# Mutations in an antibody Fv modelled against a PapB/FocB family regulator

The starting design was an antibody Fv set against a PapB/FocB family fimbrial transcriptional regulator from Escherichia coli.

Target: MLLRNGMGLLSKDRYTSPGSMSIEHFRCLVEISSINSQKTIMAMEDYFVHGKTRKEACERNNVAQSYFSISVKSLLR

Starting design: VH: EVKLEESGGGLVQPGGSMKLSCAASGFTFSLRFMDWVRQSPEKGLEWVAEIAPKIHNYAIHYAESVKGRFTVSRDDSKSSVYLQMNSLRAEDTGIYYCSGIAMKYWGQGTLVTVSA VL: QVVLTQSPGIMSASPGEKVTITCSASSSVDELYWFQQKPGTSPKLWIYSVDELASGVPARFRGSGSGTSYSLTISRMEAEDAATYYCQQSDISSVTFGGGTKLEIK

Antibody residues are marked HC (heavy chain) or LC (light chain) and numbered sequentially along each chain; unmarked residues are the target's. The HC loops gathered around His50, Lys52 and Arg60, while the LC met the stretch from Thr53 to Gln65. Both chains reached the segment from Thr16 to Gly19.

Every structure and binding effect here was computed, and is a plausible estimate rather than a measurement. Each mutant was compared with the best design so far, the template, which changed only where stated.

## HC L31G

HC Leu31, in CDR-H1, packed against Ile23 and His50, and its backbone hydrogen-bonded to His50. With glycine, predicted affinity fell sharply. The backbone bond survived, but the packing vanished, as did a bond from LC Gln89 to Lys55. The leucine's nonpolar bulk probably helped seat the loop.

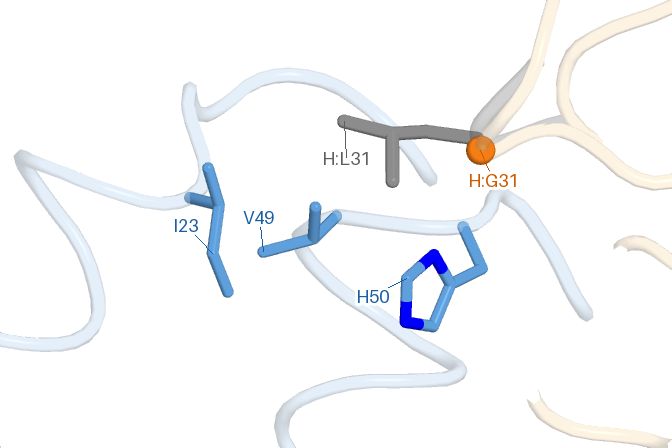
HC L31G near Ile23 and His50, with the old side chain gray, the new orange and target residues blue. Throughout, dashed lines are the polar contacts of just the one model drawn; the discussion ignores those that don't recur across predictions.

## HC F33W

HC Phe33 lay against His50, Lys52 and Arg60, sharing a backbone hydrogen bond with His50. Tryptophan was expected to reduce affinity. It kept the same contacts, which left the loss unexplained, although the larger ring may have fitted less comfortably.

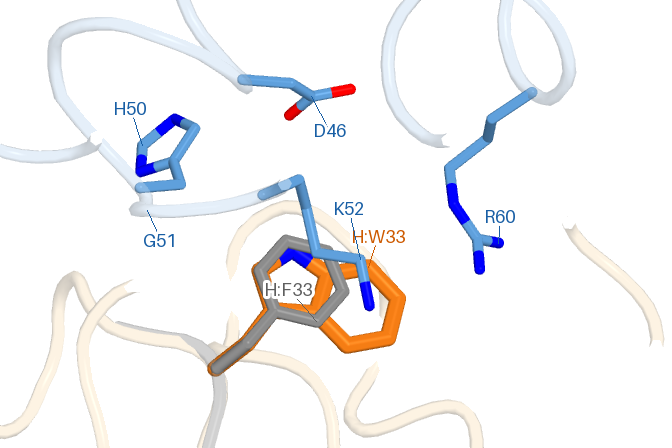
HC F33W among His50, Lys52 and Arg60.

## LC I92V

In CDR-L3, LC Ile92 touched Arg60 and bonded to Glu59 through its backbone. Valine left predicted affinity essentially unchanged. It retained both contacts and also packed against Glu59, so the extra carbon seemed dispensable.

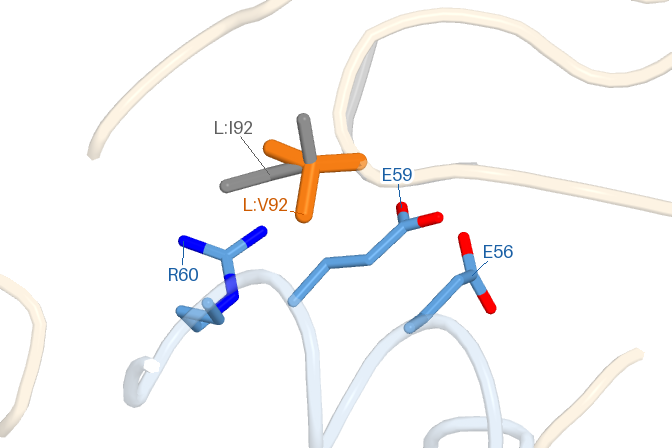
LC I92V beside Glu59 and Arg60.

## HC I101L

HC Ile101, in CDR-H3, rested on Gly19. The modelled interface deteriorated with leucine. Gly19 remained covered and HC Ile55 gained contact with Met42, but LC Gln89 lost its bond to Lys55. Branching at the beta carbon, which leucine lacks, may have suited this loop.

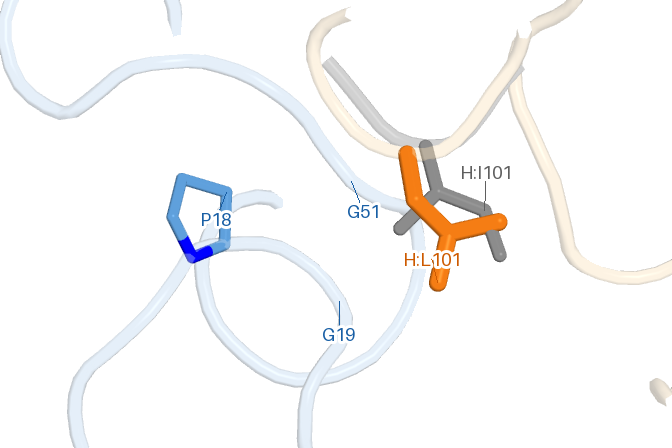
HC I101L near Pro18 and Gly19.

## LC E31D

LC Glu31, in CDR-L1, packed against Arg54 and Lys55 and hydrogen-bonded to their backbone. Aspartate was expected to enhance affinity, and this mutant became the template. It kept those contacts and added a salt bridge to Arg54, suggesting that the shorter side chain placed its charge better.

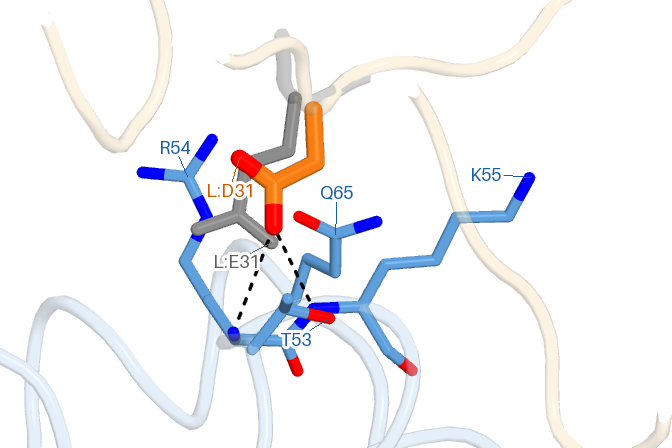
LC E31D beside Arg54 and Lys55.

## HC L31A and LC D31A

Alanine replaced both HC Leu31, which lay on Ile23 and His50, and LC Asp31, which engaged Arg54 and Lys55. The pair was expected to hurt severely. No reliable binding pose emerged. Nonpolar packing and a salt bridge had been removed together, so their shares could not be separated.

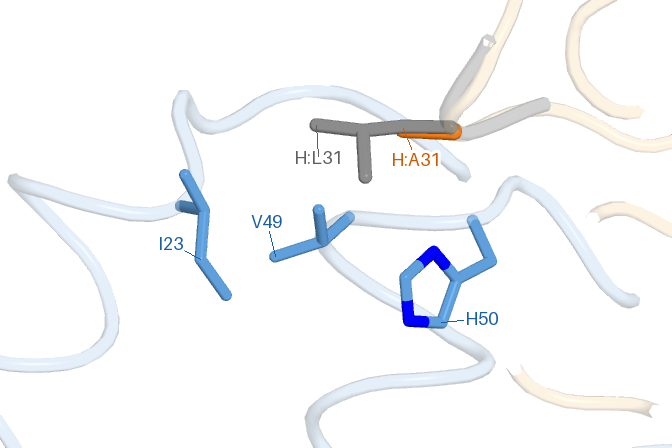
HC L31A near Ile23 and His50, overlaid on the template's pose.

## HC A102S

HC Ala102 packed against Pro18 and shared a backbone hydrogen bond with Gly51. Predicted affinity fell steeply with serine. This happened despite new bonds to the backbone of Gly51, Lys52 and Thr53, while HC Lys104 lost its bond to Ser17. Burying a hydroxyl may have cost more than its bonds repaid.

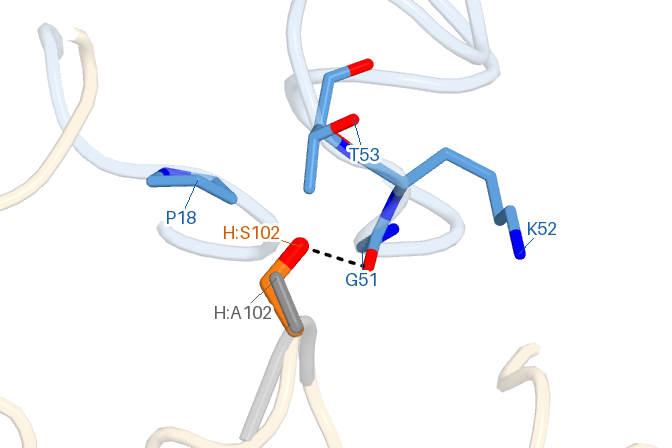
HC A102S among Pro18, Gly51, Lys52 and Thr53.

## HC K104Y and LC S90Y

HC Lys104 hydrogen-bonded to Ser17 and the Pro18 backbone, and LC Ser90 to Thr53 and Glu56. When both became tyrosine, the modelled interface deteriorated drastically. The complex could not be placed with confidence. Either ring might have crowded its polar site, but neither was tested alone.

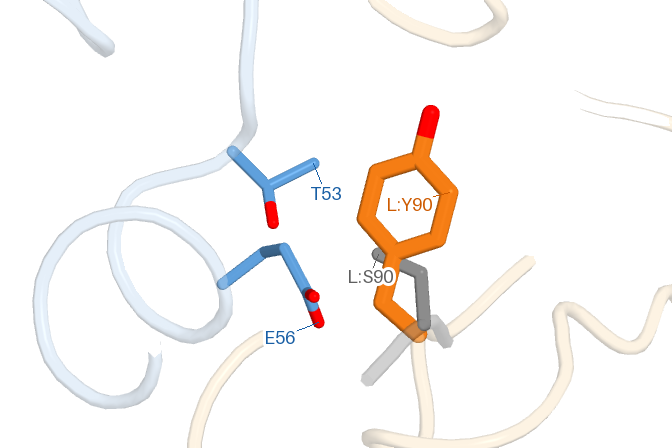
LC S90Y near Thr53 and Glu56.

## LC D91S

LC Asp91, in CDR-L3, only grazed Lys55, Glu56 and Glu59. Predicted affinity rose with serine, and the mutation entered the template. The contacts remained just as faint, so the gain plausibly came from removing a negative charge near the two glutamates.

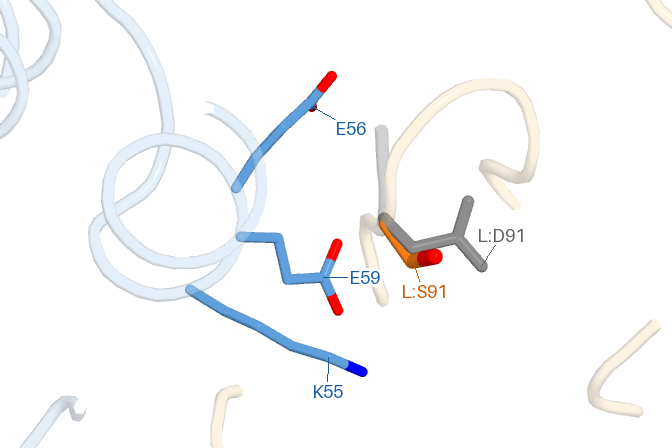
LC D91S near Lys55, Glu56 and Glu59.

## LC D31V

In this template, LC Asp31 packed against Lys55 and bonded to its backbone. Valine was expected to reduce affinity greatly. The model found no dependable pose, presumably because a hydrocarbon side chain could neither accept that bond nor complement the nearby positive charges.

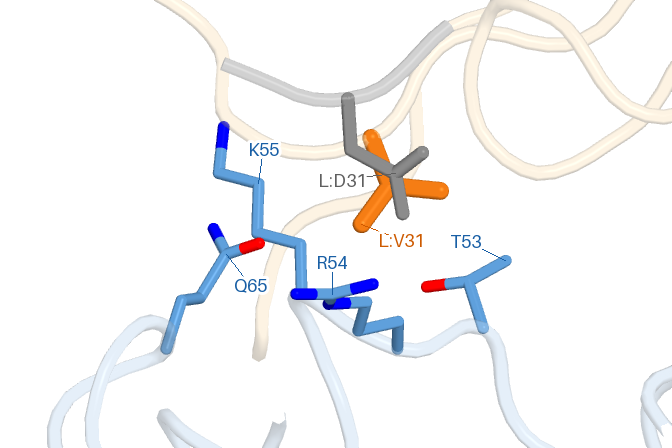
LC D31V near Arg54 and Lys55, overlaid on the template's pose.

## LC Y48R

The framework residue LC Tyr48 lay across Thr16, Ser17 and Pro18, hydrogen-bonding to Thr16. Arginine was expected to hurt badly. It touched only Ser17, and contacts from HC Arg32, HC Ala102 and HC Lys104 were also lost. The flat ring had probably supported the surrounding interface.

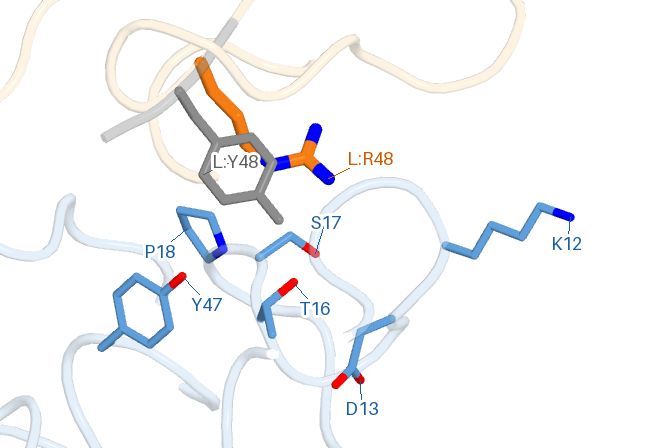
LC Y48R beside Thr16, Ser17 and Pro18.

## LC Y33N

LC Tyr33, in CDR-L1, packed against Thr53. With asparagine, predicted affinity fell. The smaller side chain scarcely reached Thr53 and likely left a gap that the ring had filled.

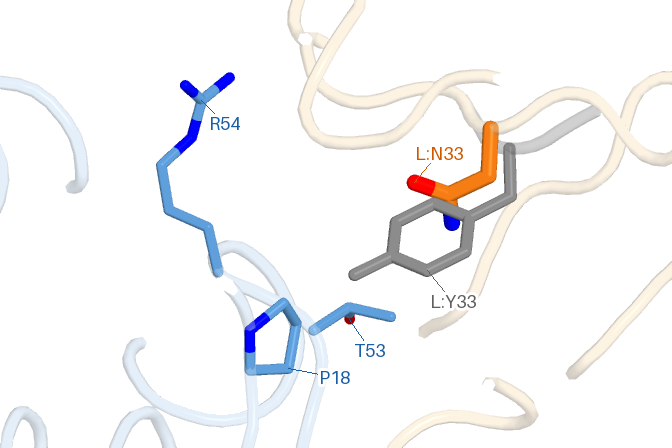
LC Y33N near Pro18 and Thr53.

## HC I55V and HC I101T

HC Ile55, in CDR-H2, touched His50, and HC Ile101 touched Gly19. With valine and threonine respectively, the modelled interface improved, and both were carried into the template.

Each kept its contact. New hydrogen bonds joined HC Arg32 to the Gly19 backbone and LC Ser91 to Lys55, while the LC Val29 backbone switched from Lys55 to Gln65. The smaller, still beta-branched residues may have let the Fv settle differently, though neither could be credited alone.

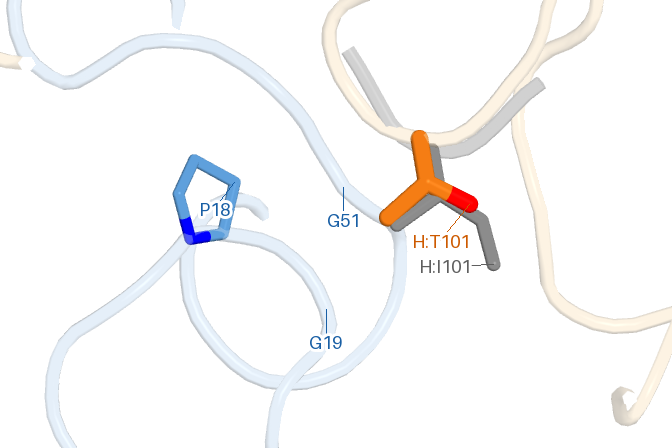
HC I101T near Pro18 and Gly19.

## LC S55Q

LC Ser55, in CDR-L2, brushed Asp13. Glutamine made no appreciable difference to predicted affinity. It found no lasting contact, consistent with a position at the rim of the interface.

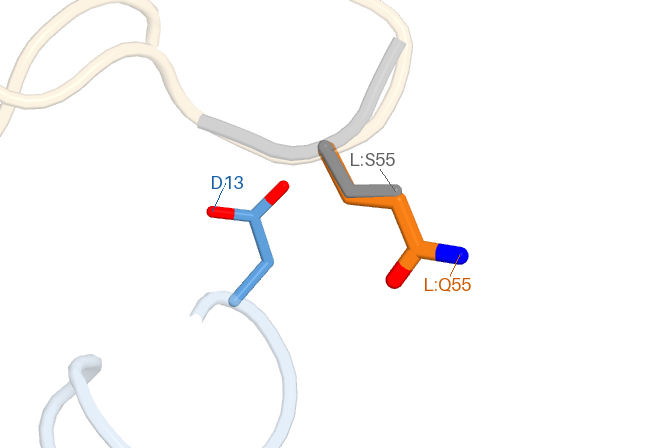
LC S55Q near Asp13.

## LC D31T

LC Asp31 now lay against Arg54 and Lys55, bonding to their backbone and forming a salt bridge with Arg54. Threonine brought a large fall in predicted affinity. As with valine, no credible pose emerged, suggesting that a hydroxyl could not substitute for the carboxylate.

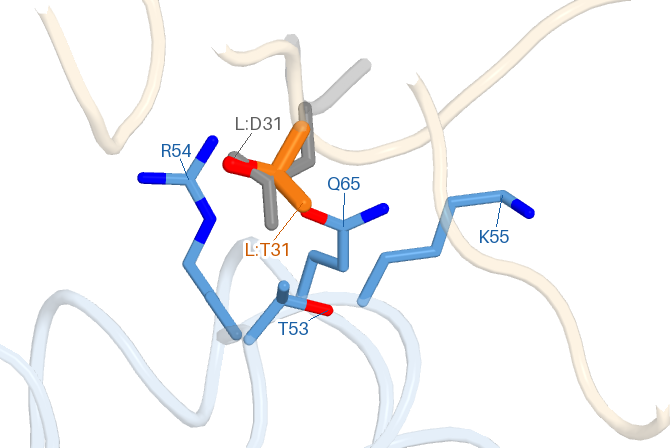
LC D31T near Arg54 and Lys55, overlaid on the template's pose.

## LC V29L

LC Val29 packed against Lys55, and its backbone bonded to Gln65. The modelled interface was about as good with leucine. Both contacts persisted and LC Tyr33 newly touched Pro18, so the extra bulk was apparently accommodated without benefit.

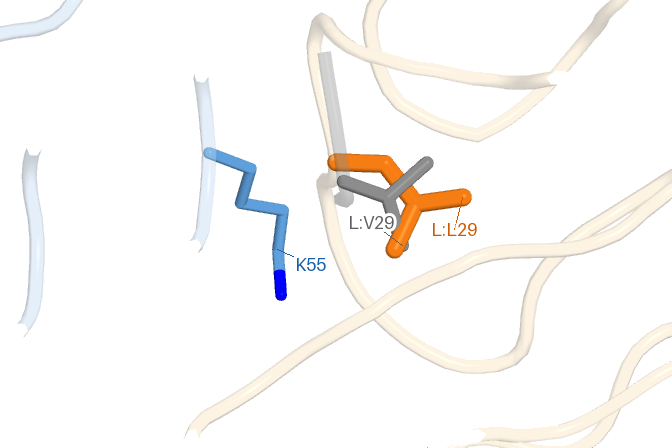
LC V29L beside Lys55.

## LC A54Y

LC Ala54, in CDR-L2, had no persistent contact with the target. Tyrosine was expected neither to help nor to hurt. It too stayed unengaged, probably lying outside the interface.

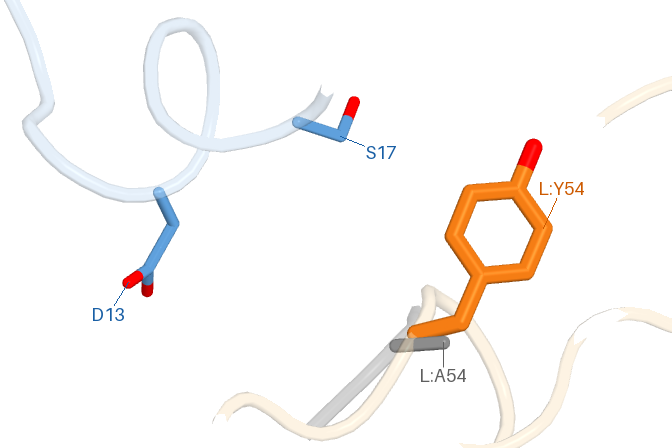
LC A54Y with Asp13 and Ser17.

## HC E50L

HC Glu50, in CDR-H2, formed a salt bridge with Lys52 but also sat near the like-charged Glu56. With leucine, the modelled interface deteriorated severely. No trustworthy pose was found. Pairing with Lys52 evidently mattered more than any repulsion from Glu56.

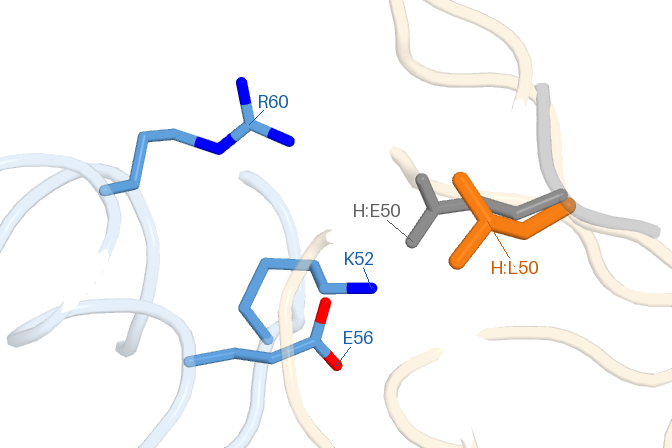
HC E50L near Lys52, Glu56 and Arg60, overlaid on the template's pose.

## The final design and the target's preferences

The best design carried HC I55V, HC I101T, LC E31D and LC D91S. Its interface was modelled with confidence, and its predicted binding was far better than that of the start.

Final design: VH: EVKLEESGGGLVQPGGSMKLSCAASGFTFSLRFMDWVRQSPEKGLEWVAEIAPKVHNYAIHYAESVKGRFTVSRDDSKSSVYLQMNSLRAEDTGIYYCSGTAMKYWGQGTLVTVSA VL: QVVLTQSPGIMSASPGEKVTITCSASSSVDDLYWFQQKPGTSPKLWIYSVDELASGVPARFRGSGSGTSYSLTISRMEAEDAATYYCQQSSISSVTFGGGTKLEIK

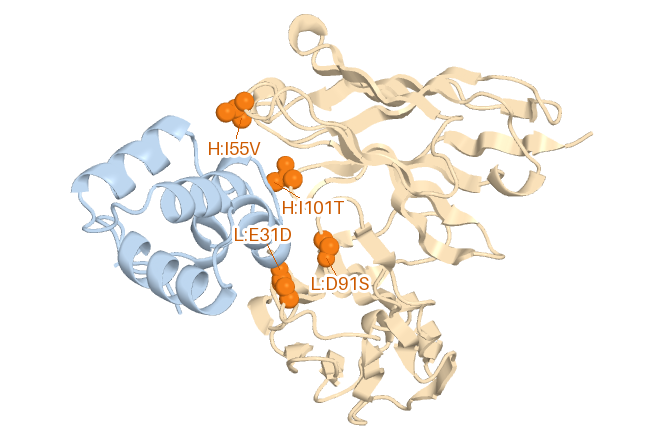
The whole final complex, with the target pale blue, the Fv pale orange and the changed side chains as orange spheres.

The predictions favored carboxylates facing the target's basic residues: HC Glu50 at Lys52, and aspartate over glutamate at LC 31, by Arg54 and Lys55. Near Glu56 and Glu59, however, they preferred neutral serine at LC 91.

They also favored well-fitted packing, with HC Leu31 on Ile23 and His50, HC Phe33 on His50 and Lys52, LC Tyr48 across Thr16 to Pro18, and LC Tyr33 on Thr53. Small, nonpolar alanine suited HC 102, while valine at HC 55 and threonine at HC 101 were supported only as a pair. LC 29, 54, 55 and 92 tolerated the substitutions tried.

The predictions argued against neutralizing either key carboxylate, shrinking HC Leu31 or replacing the LC tyrosines at 33 and 48. They likewise disfavored tryptophan at HC 33, leucine at HC 101, paired tyrosines at HC 104 and LC 90, and serine at HC 102, where added hydrogen bonds accompanied much weaker modelled binding.